Side-chain swaps in a minibinder against a Rugamonas universal stress protein

The target is a universal stress protein from Rugamonas.

Target sequence: MFTTILVPTDGSELSERAAHAAIEFARDCGAKVEVLAVWQSYPYSPYAEFGAVLDVEAYGKQMLAEAQQAAQRVADDAAEAGVPCTVHVVDSFSPYEEILKAAELYHCDLICMATHGRRGVGQLLLGSQTRLVTTHSPVPVLVYR

Starting binder sequence: MLEELKEKLKEALQNKIASWVIPDKFGNNDVIVVYQPDKDVKLSEEQIEQMVRYFEKAIKENQ

Co-folded model of the target and the binder:
Amino acid sequence: MFTTILVPTDGSELSERAAHAAIEFARDCGAKVEVLAVWQSYPYSPYAEFGAVLDVEAYGKQMLAEAQQAAQRVADDAAEAGVPCTVHVVDSFSPYEEILKAAELYHCDLICMATHGRRGVGQLLLGSQTRLVTTHSPVPVLVYR
Amino acid sequence: MLEELKEKLKEALQNKIASWVIPDKFGNNDVIVVYQPDKDVKLSEEQIEQMVRYFEKAIKENQ
């Protein structure tokens, strides 16, 4: 039986619908949910594009707050459904690597995630992070679109 | 019809790659099952039955 389900979220509408469906599945299985929000404390730039992001602390606080809110929305949904849930918020440039590490670390036997993140592409295309997860995952992956 | 879907889902979930388009109960999402484990770790019979029942429920709720 499935016992522990990893639910990555980036706060997008699609990821929230995927999380809701995963919570319903977890309830039917009697499984618990591990929610993972991966955020990035530094603005993107190995080249210092625009050169103007000097308030790294303010940027990091905003990104952390958004990640915490996204994870909390999923946790609230789990609590409403009566599903045990733990939230994890991780600072990293690589969501797919963190997803794979979390699945191992928390002994997850299923990953439930959206086909793509914040920006949608065609219905048959996987986002780059989702493709990397499905390619490298040691456990099954349910993908929502 | 549901019994045929159940058998197809069960067979697909035992293979390494499966892709199914099933409407969720909100009518907006599709569920795609993608399965590629790093090892030859197969789903248990019980895990397959849990997934099949989940998809059966989703189909019934859209009727």

All structures and binding outcomes described here come from computation, and none has been measured.

1. What does Asp38→Asn/Glu46→Leu, in a loop and the second helix of the binder, do to the starting design? Predicted binding stays about the same. Asn38 loses the backbone hydrogen bond that Asp38 makes with target Ser137. Leu46 still rests against target Met1, but its hydrocarbon side chain cannot hydrogen-bond to that residue's backbone as glutamate does. Binder Gln50 also loses touch with target Phe25. These contacts seem dispensable here, and the starting design remains the incumbent.

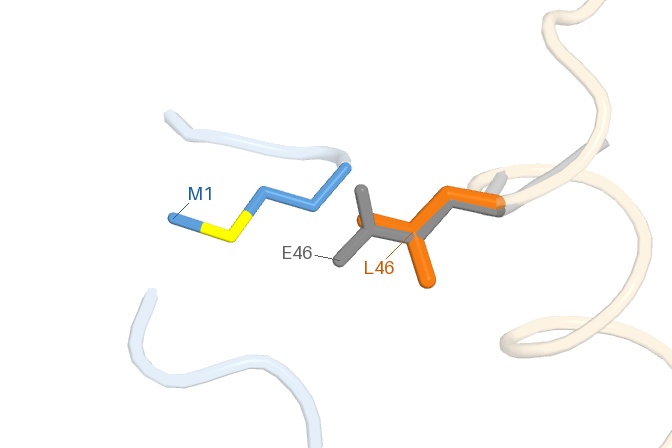
Glu46→Leu beside target Met1, with the old side chain in gray, the new one in orange and the target in blue. The close-ups each come from a single predicted structure, whose polar contacts are dashed; the text goes by what most predictions agree on, which may be fewer bonds.

2. How does Val21→Phe/Gln47→Arg, in the binder's first strand and second helix, compare? This candidate is a poorer predicted binder and is dropped. In the incumbent, Gln47 lies against target Met1 and Phe2, while Val21 has no lasting contact with the target. The candidate cannot be placed reliably, so its contacts are unknown. A long, charged arginine may suit those nonpolar neighbors badly, or the bulky phenylalanine may disturb the binder's fold.

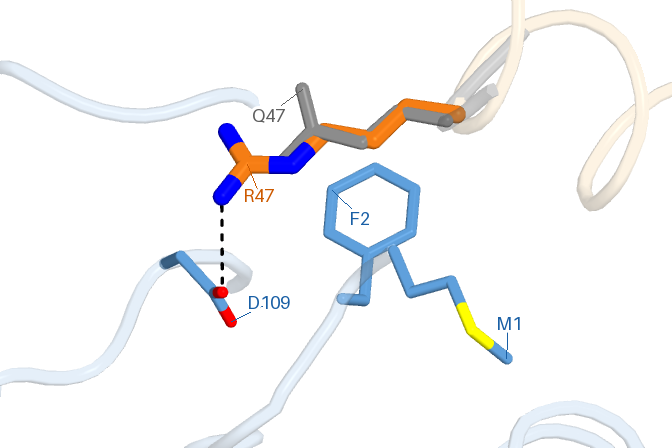
Gln47→Arg with target Met1, Phe2 and Asp109.

3. What follows from putting two leucines in the second helix with Met51→Leu/Ala58→Leu? The pair is expected to enhance affinity, and this candidate becomes the incumbent. Leu51 keeps methionine's contacts with target Phe2 and Leu142 and adds Phe25, suggesting that its branched tip fits this hydrophobic patch well. Position 58 has no consistent target contact before or after. Leu58 could still contribute within the binder, so neither swap can take the credit alone.

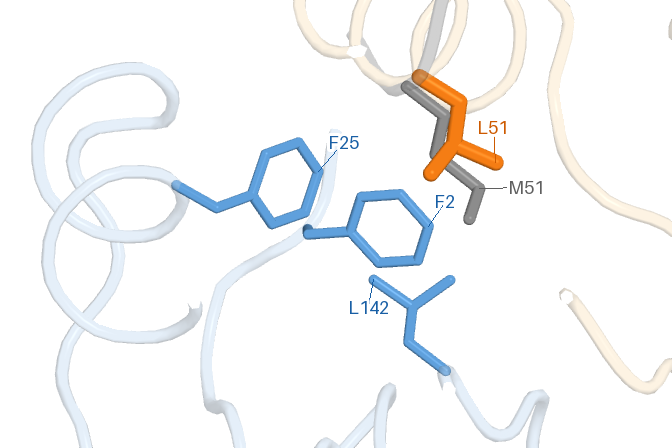
Met51→Leu among target Phe2, Phe25 and Leu142.

4. Does exchanging isomers matter, with Ile32→Leu/Leu51→Ile in the second strand and second helix? The predicted effect is negative, and the incumbent stays. Ile32 sits against target Tyr144, whereas Leu32 only grazes Leu142 and Val143. Ile51 keeps target Phe2 but loses Phe25 and Leu142. Binder Tyr54 gains a hydrogen bond to the backbone of target Ala21, apparently too little to compensate. Since the swaps preserve size and hydrophobicity, the position of each side chain's branch is the likely issue.

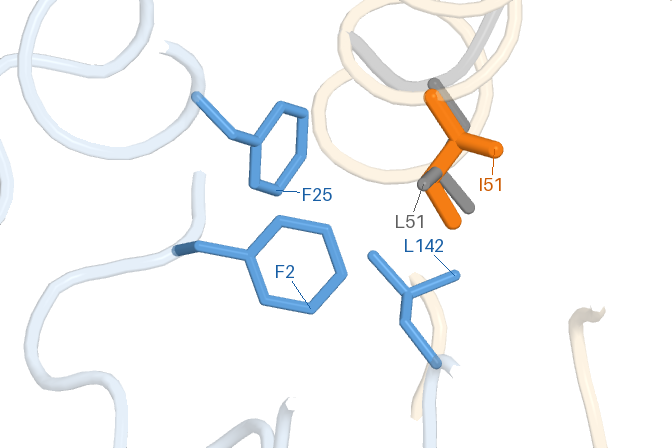
Leu51→Ile with target Phe2, Phe25 and Leu142.

5. What happens when Gln14→Lys adds a positive charge to the binder's first helix? Expected affinity is essentially unchanged, and the swap is not kept. Neither glutamine nor lysine makes a persistent contact with the target, so the charge probably has no partner across the interface.

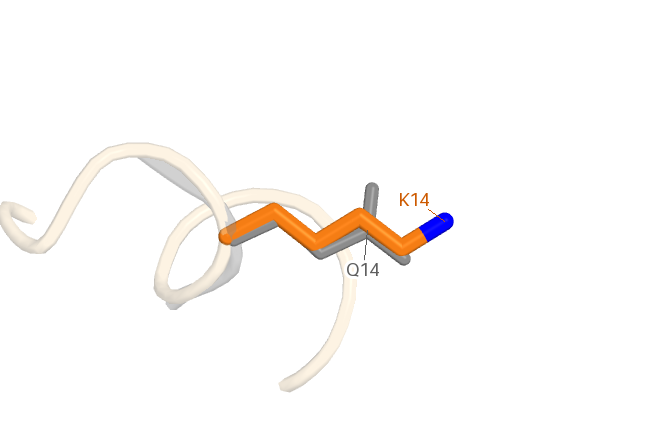
Gln14→Lys, with no target residue near enough to be drawn.

6. How does the second helix respond to Gln47→Asp/Leu51→His? The pair is expected to reduce affinity sharply and is discarded. The incumbent's Gln47 touches target Met1 and Phe2, and its Leu51 touches target Phe2, Phe25 and Leu142. No dependable bound arrangement emerges for the candidate. Burying a carboxylate and a polar ring against this oily surface would plausibly be costly, though their separate shares are unknown.

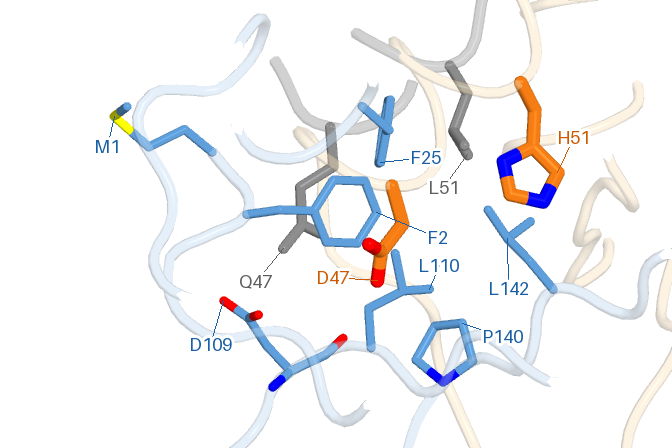
Gln47→Asp/Leu51→His overlaid on the incumbent's pose, near target residues including Met1, Phe2, Phe25 and Leu142.

7. What does reversing a charge in the second helix with Glu46→Arg do? The predicted effect is neutral, so Glu46 stays. Both side chains lean on target Met1, a contact that their methylene groups can presumably supply whatever the charge. Elsewhere, binder Asp30 gains packing and a salt bridge with target Arg145, and binder Val31 meets target Leu142. Why these additions bring no predicted benefit is unclear.

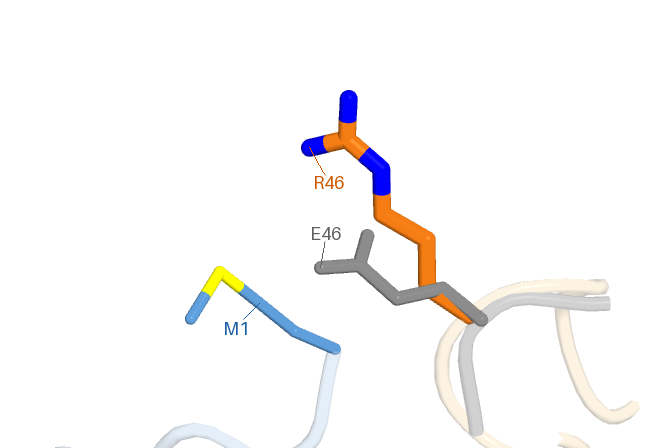
Glu46→Arg next to target Met1.

8. What comes of trading a ring for a flexible chain with Tyr35→Met in the second strand? Modelled binding is about level with the incumbent's, and tyrosine is retained. Tyr35 contacts target Thr134 and Val143 and shares a backbone hydrogen bond with Val141, while Met35 lies against target Pro140 instead. Binder Gln36 gains a hydrogen bond to the backbone of target Thr134, and binder Asp30 gains packing and a salt bridge with target Arg145. The gains may offset the losses.

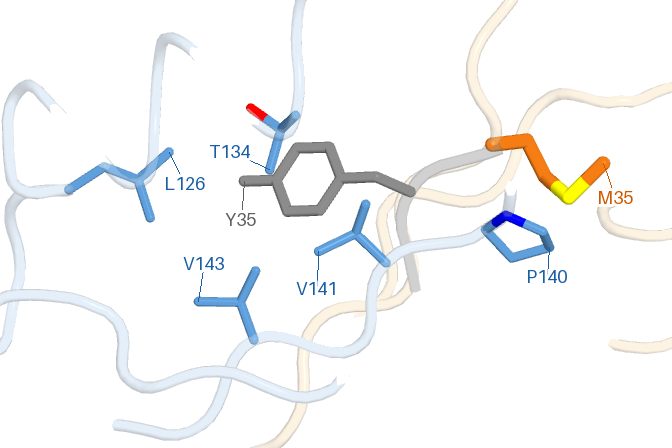
Tyr35→Met with target Leu126, Thr134, Pro140, Val141 and Val143.

9. How does Leu43→Pro/Gln47→Tyr, in a loop and the helix after it, fare? It gives a far poorer predicted binder, and the incumbent holds. Before the swaps, Leu43 covers target Phe2 and Pro140, and Gln47 covers target Met1 and Phe2. Afterward, the binder's placement is too uncertain to read. Proline may constrain the loop unfavorably, or tyrosine may crowd the start of the target chain, but the paired swaps leave the cause open.

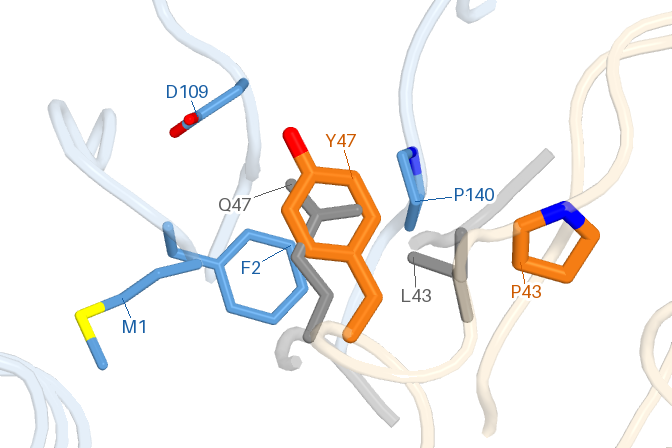
Leu43→Pro/Gln47→Tyr with target Met1, Phe2, Asp109 and Pro140.

10. What if a loop proline is replaced, as in Pro37→Met? No real change in affinity is expected, and the swap is set aside. Pro37 lies along target Pro138, Val139 and Pro140, whereas Met37 settles on no target residue. The contacts do not explain the tie, though it suggests that this packing is not essential.

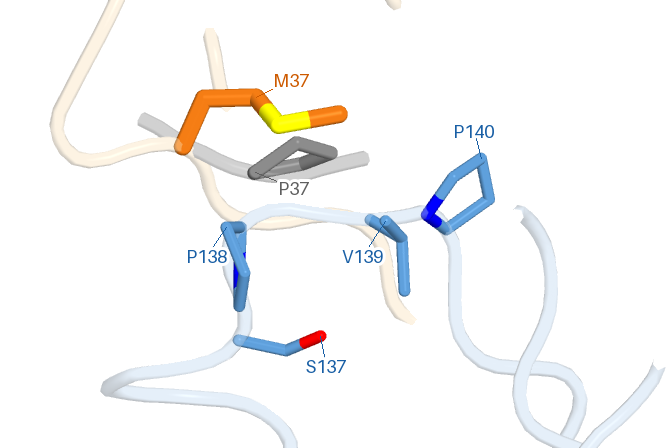
Pro37→Met beside target Ser137, Pro138, Val139 and Pro140.

11. What is the effect of Ile32→Asn/Gln50→Asn in the second strand and second helix? The pair is expected to hurt and is not carried forward. Ile32's packing against target Tyr144 gives way to glancing contacts between Asn32 and target Val143 and Tyr144. Asn50 preserves glutamine's contacts with target Met1, Phe2, Phe25 and Cys29, including the hydrogen bond to the Phe2 backbone. Lost hydrophobic packing at position 32 is therefore the likelier cause, although it is not tested alone.

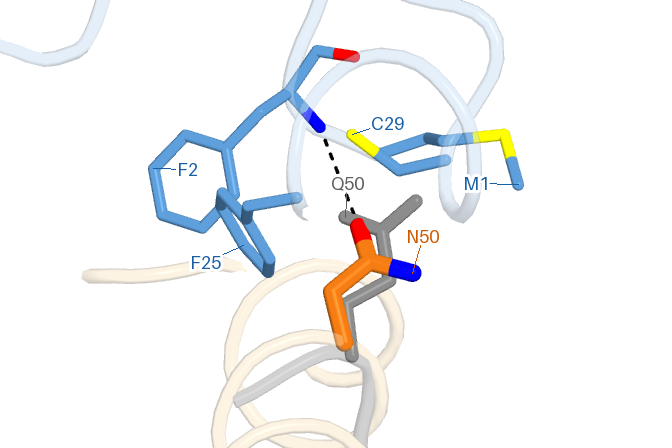
Gln50→Asn among target Met1, Phe2, Phe25 and Cys29.

12. Where does Gln36→Leu/Tyr54→His, in the loop after the second strand and in the second helix, leave the design? The candidate is a far better predicted binder and takes over as incumbent. Gln36 has no stable target partner, but Leu36 meets the nonpolar ring of target Pro140. His54 keeps tyrosine's contact with target Phe25 and its hydrogen bond to Tyr144, and also nestles against Ala21. Binder Ile32 gains target Leu142, while binder Leu43 loses target Phe2. Added hydrophobic cover at 36 and a smaller hydrogen-bonding ring at 54 may both contribute.

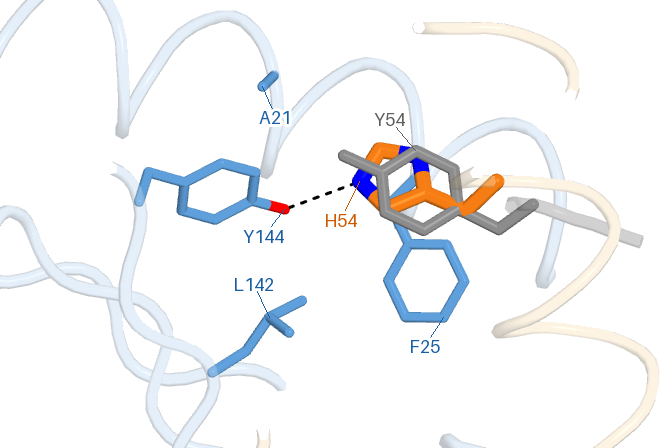
Tyr54→His with target Ala21, Phe25, Leu142 and Tyr144.

13. What do two more leucines in the second helix, Gln50→Leu/Phe55→Leu, bring? They are expected to reduce affinity, so neither is kept. Leu50 still touches target Phe25 and Cys29, but it loses Met1 and has no amide to hydrogen-bond with the Phe2 backbone. Leu55 gives up phenylalanine's contact with target Leu142. The missing polar anchor, the shorter reach at 55, or both could account for the result.

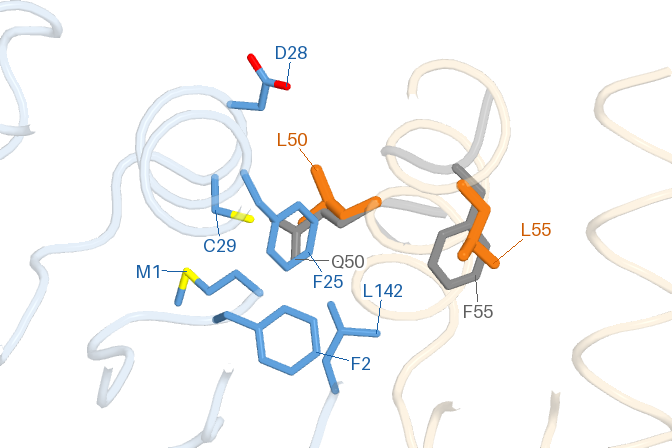
Gln50→Leu/Phe55→Leu near target residues including Met1, Phe2, Phe25, Cys29 and Leu142.

14. How does the second strand take Val31→Ile/Tyr35→Ala? The predicted effect is negative, leaving the incumbent in place. Ile31 reproduces valine's packing and backbone hydrogen bond with target Arg145. Ala35 keeps target Thr134 and the backbone bond to Val141 but loses Val143. Nearby, binder Ile32 loses target Tyr144, and binder Pro37 trades target Val139 and Pro140 for Ser137. Binder Val33 and Leu43 pick up target Val143 and Phe2, respectively. Since methionine is tolerated at 35 in an earlier incumbent, the trouble may be lost bulk more than lost aromaticity, though Ile31 cannot be ruled out.

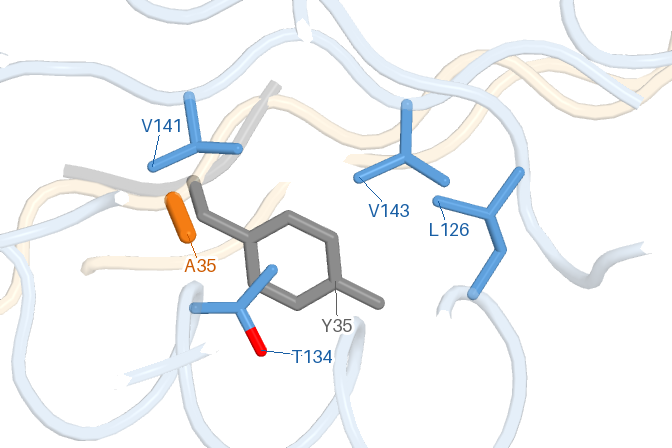
Tyr35→Ala with target Leu126, Thr134, Val141 and Val143.

15. What does a longer, polar side chain in the same strand, Val33→Gln, do? It is expected to help, and the candidate becomes the incumbent. Gln33 retains valine's backbone hydrogen bond with target Val143 and adds both packing and a hydrogen bond with target Arg145. This lone swap owns the predicted gain, probably because glutamine can lie along the arginine and offer its amide oxygen as an acceptor.

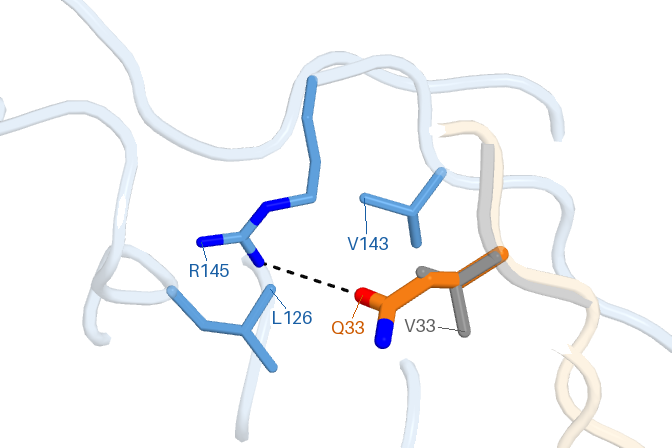
Val33→Gln with target Leu126, Val143 and Arg145.

16. What results from Lys39→Met/Leu51→Ile, in a loop and the second helix? The pair is expected to hurt greatly and is rejected. Position 39 has no regular target contact in either form. Ile51 again holds only target Phe2, losing Phe25 and Leu142. Binder Ile32 also loses target Leu142, and binder Gln33 loses its hold on target Arg145. New contacts from binder Val41 to target Pro140 and from binder His54 to target Tyr144 do not appear to compensate. The repeated pattern suggests that isoleucine, branched close to the backbone, fits this helical site poorly.

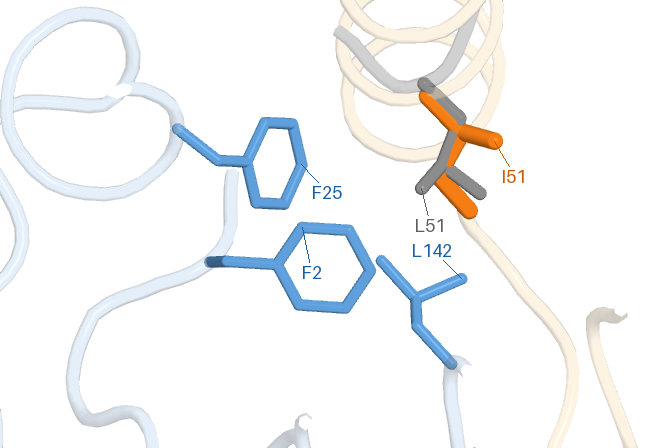
Leu51→Ile alongside target Phe2, Phe25 and Leu142.

The best design overall is candidate 15, which carries Val33→Gln/Gln36→Leu/Met51→Leu/Tyr54→His/Ala58→Leu. It is a far better predicted binder than the starting design, and its interface is modelled with confidence.

Its sequence: MLEELKEKLKEALQNKIASWVIPDKFGNNDVIQVYLPDKDVKLSEEQIEQLVRHFEKLIKENQ

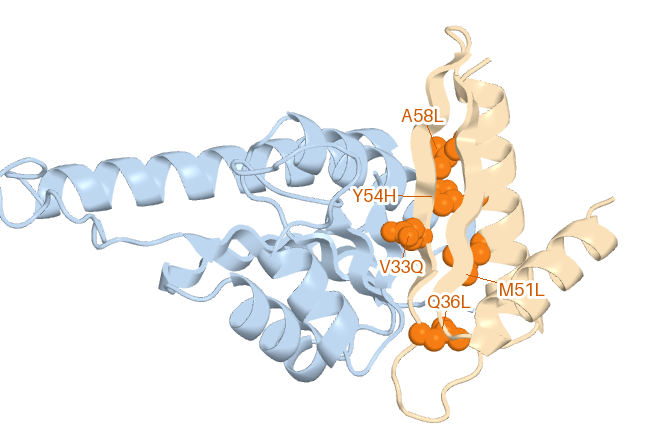
The whole final complex, with the target in pale blue, the binder in pale orange and the side chains that differ from the start as orange spheres.

Against this target, the predictions favor a binder strand whose positions 31, 33 and 35 pair backbone to backbone with target Arg145, Val143 and Val141. Along it they favor isoleucine at 32 against target Leu142 and Tyr144, glutamine at 33 to engage target Arg145, and a sizable side chain at 35. Leucine at 36 extends the nonpolar contact to target Pro140.

In the binder's second helix, they favor leucine at 51 among target Phe2, Phe25 and Leu142, with phenylalanine at 55 also on Leu142. Polar residues border this patch: glutamine at 47, an amide at 50 to bond with the target's Phe2 backbone, and histidine at 54 to bond with target Tyr144. Binder positions 14, 37, 38 and 46 appear tolerant of the swaps tried.

The predictions disfavor candidates with isoleucine or histidine at 51, leucine or asparagine at 32, alanine at 35, proline at 43, a charged residue or tyrosine at 47, or leucines at 50 and 55. All of these warnings rest on paired swaps, so they are strongest at 32, 47 and 51, where the pattern recurs.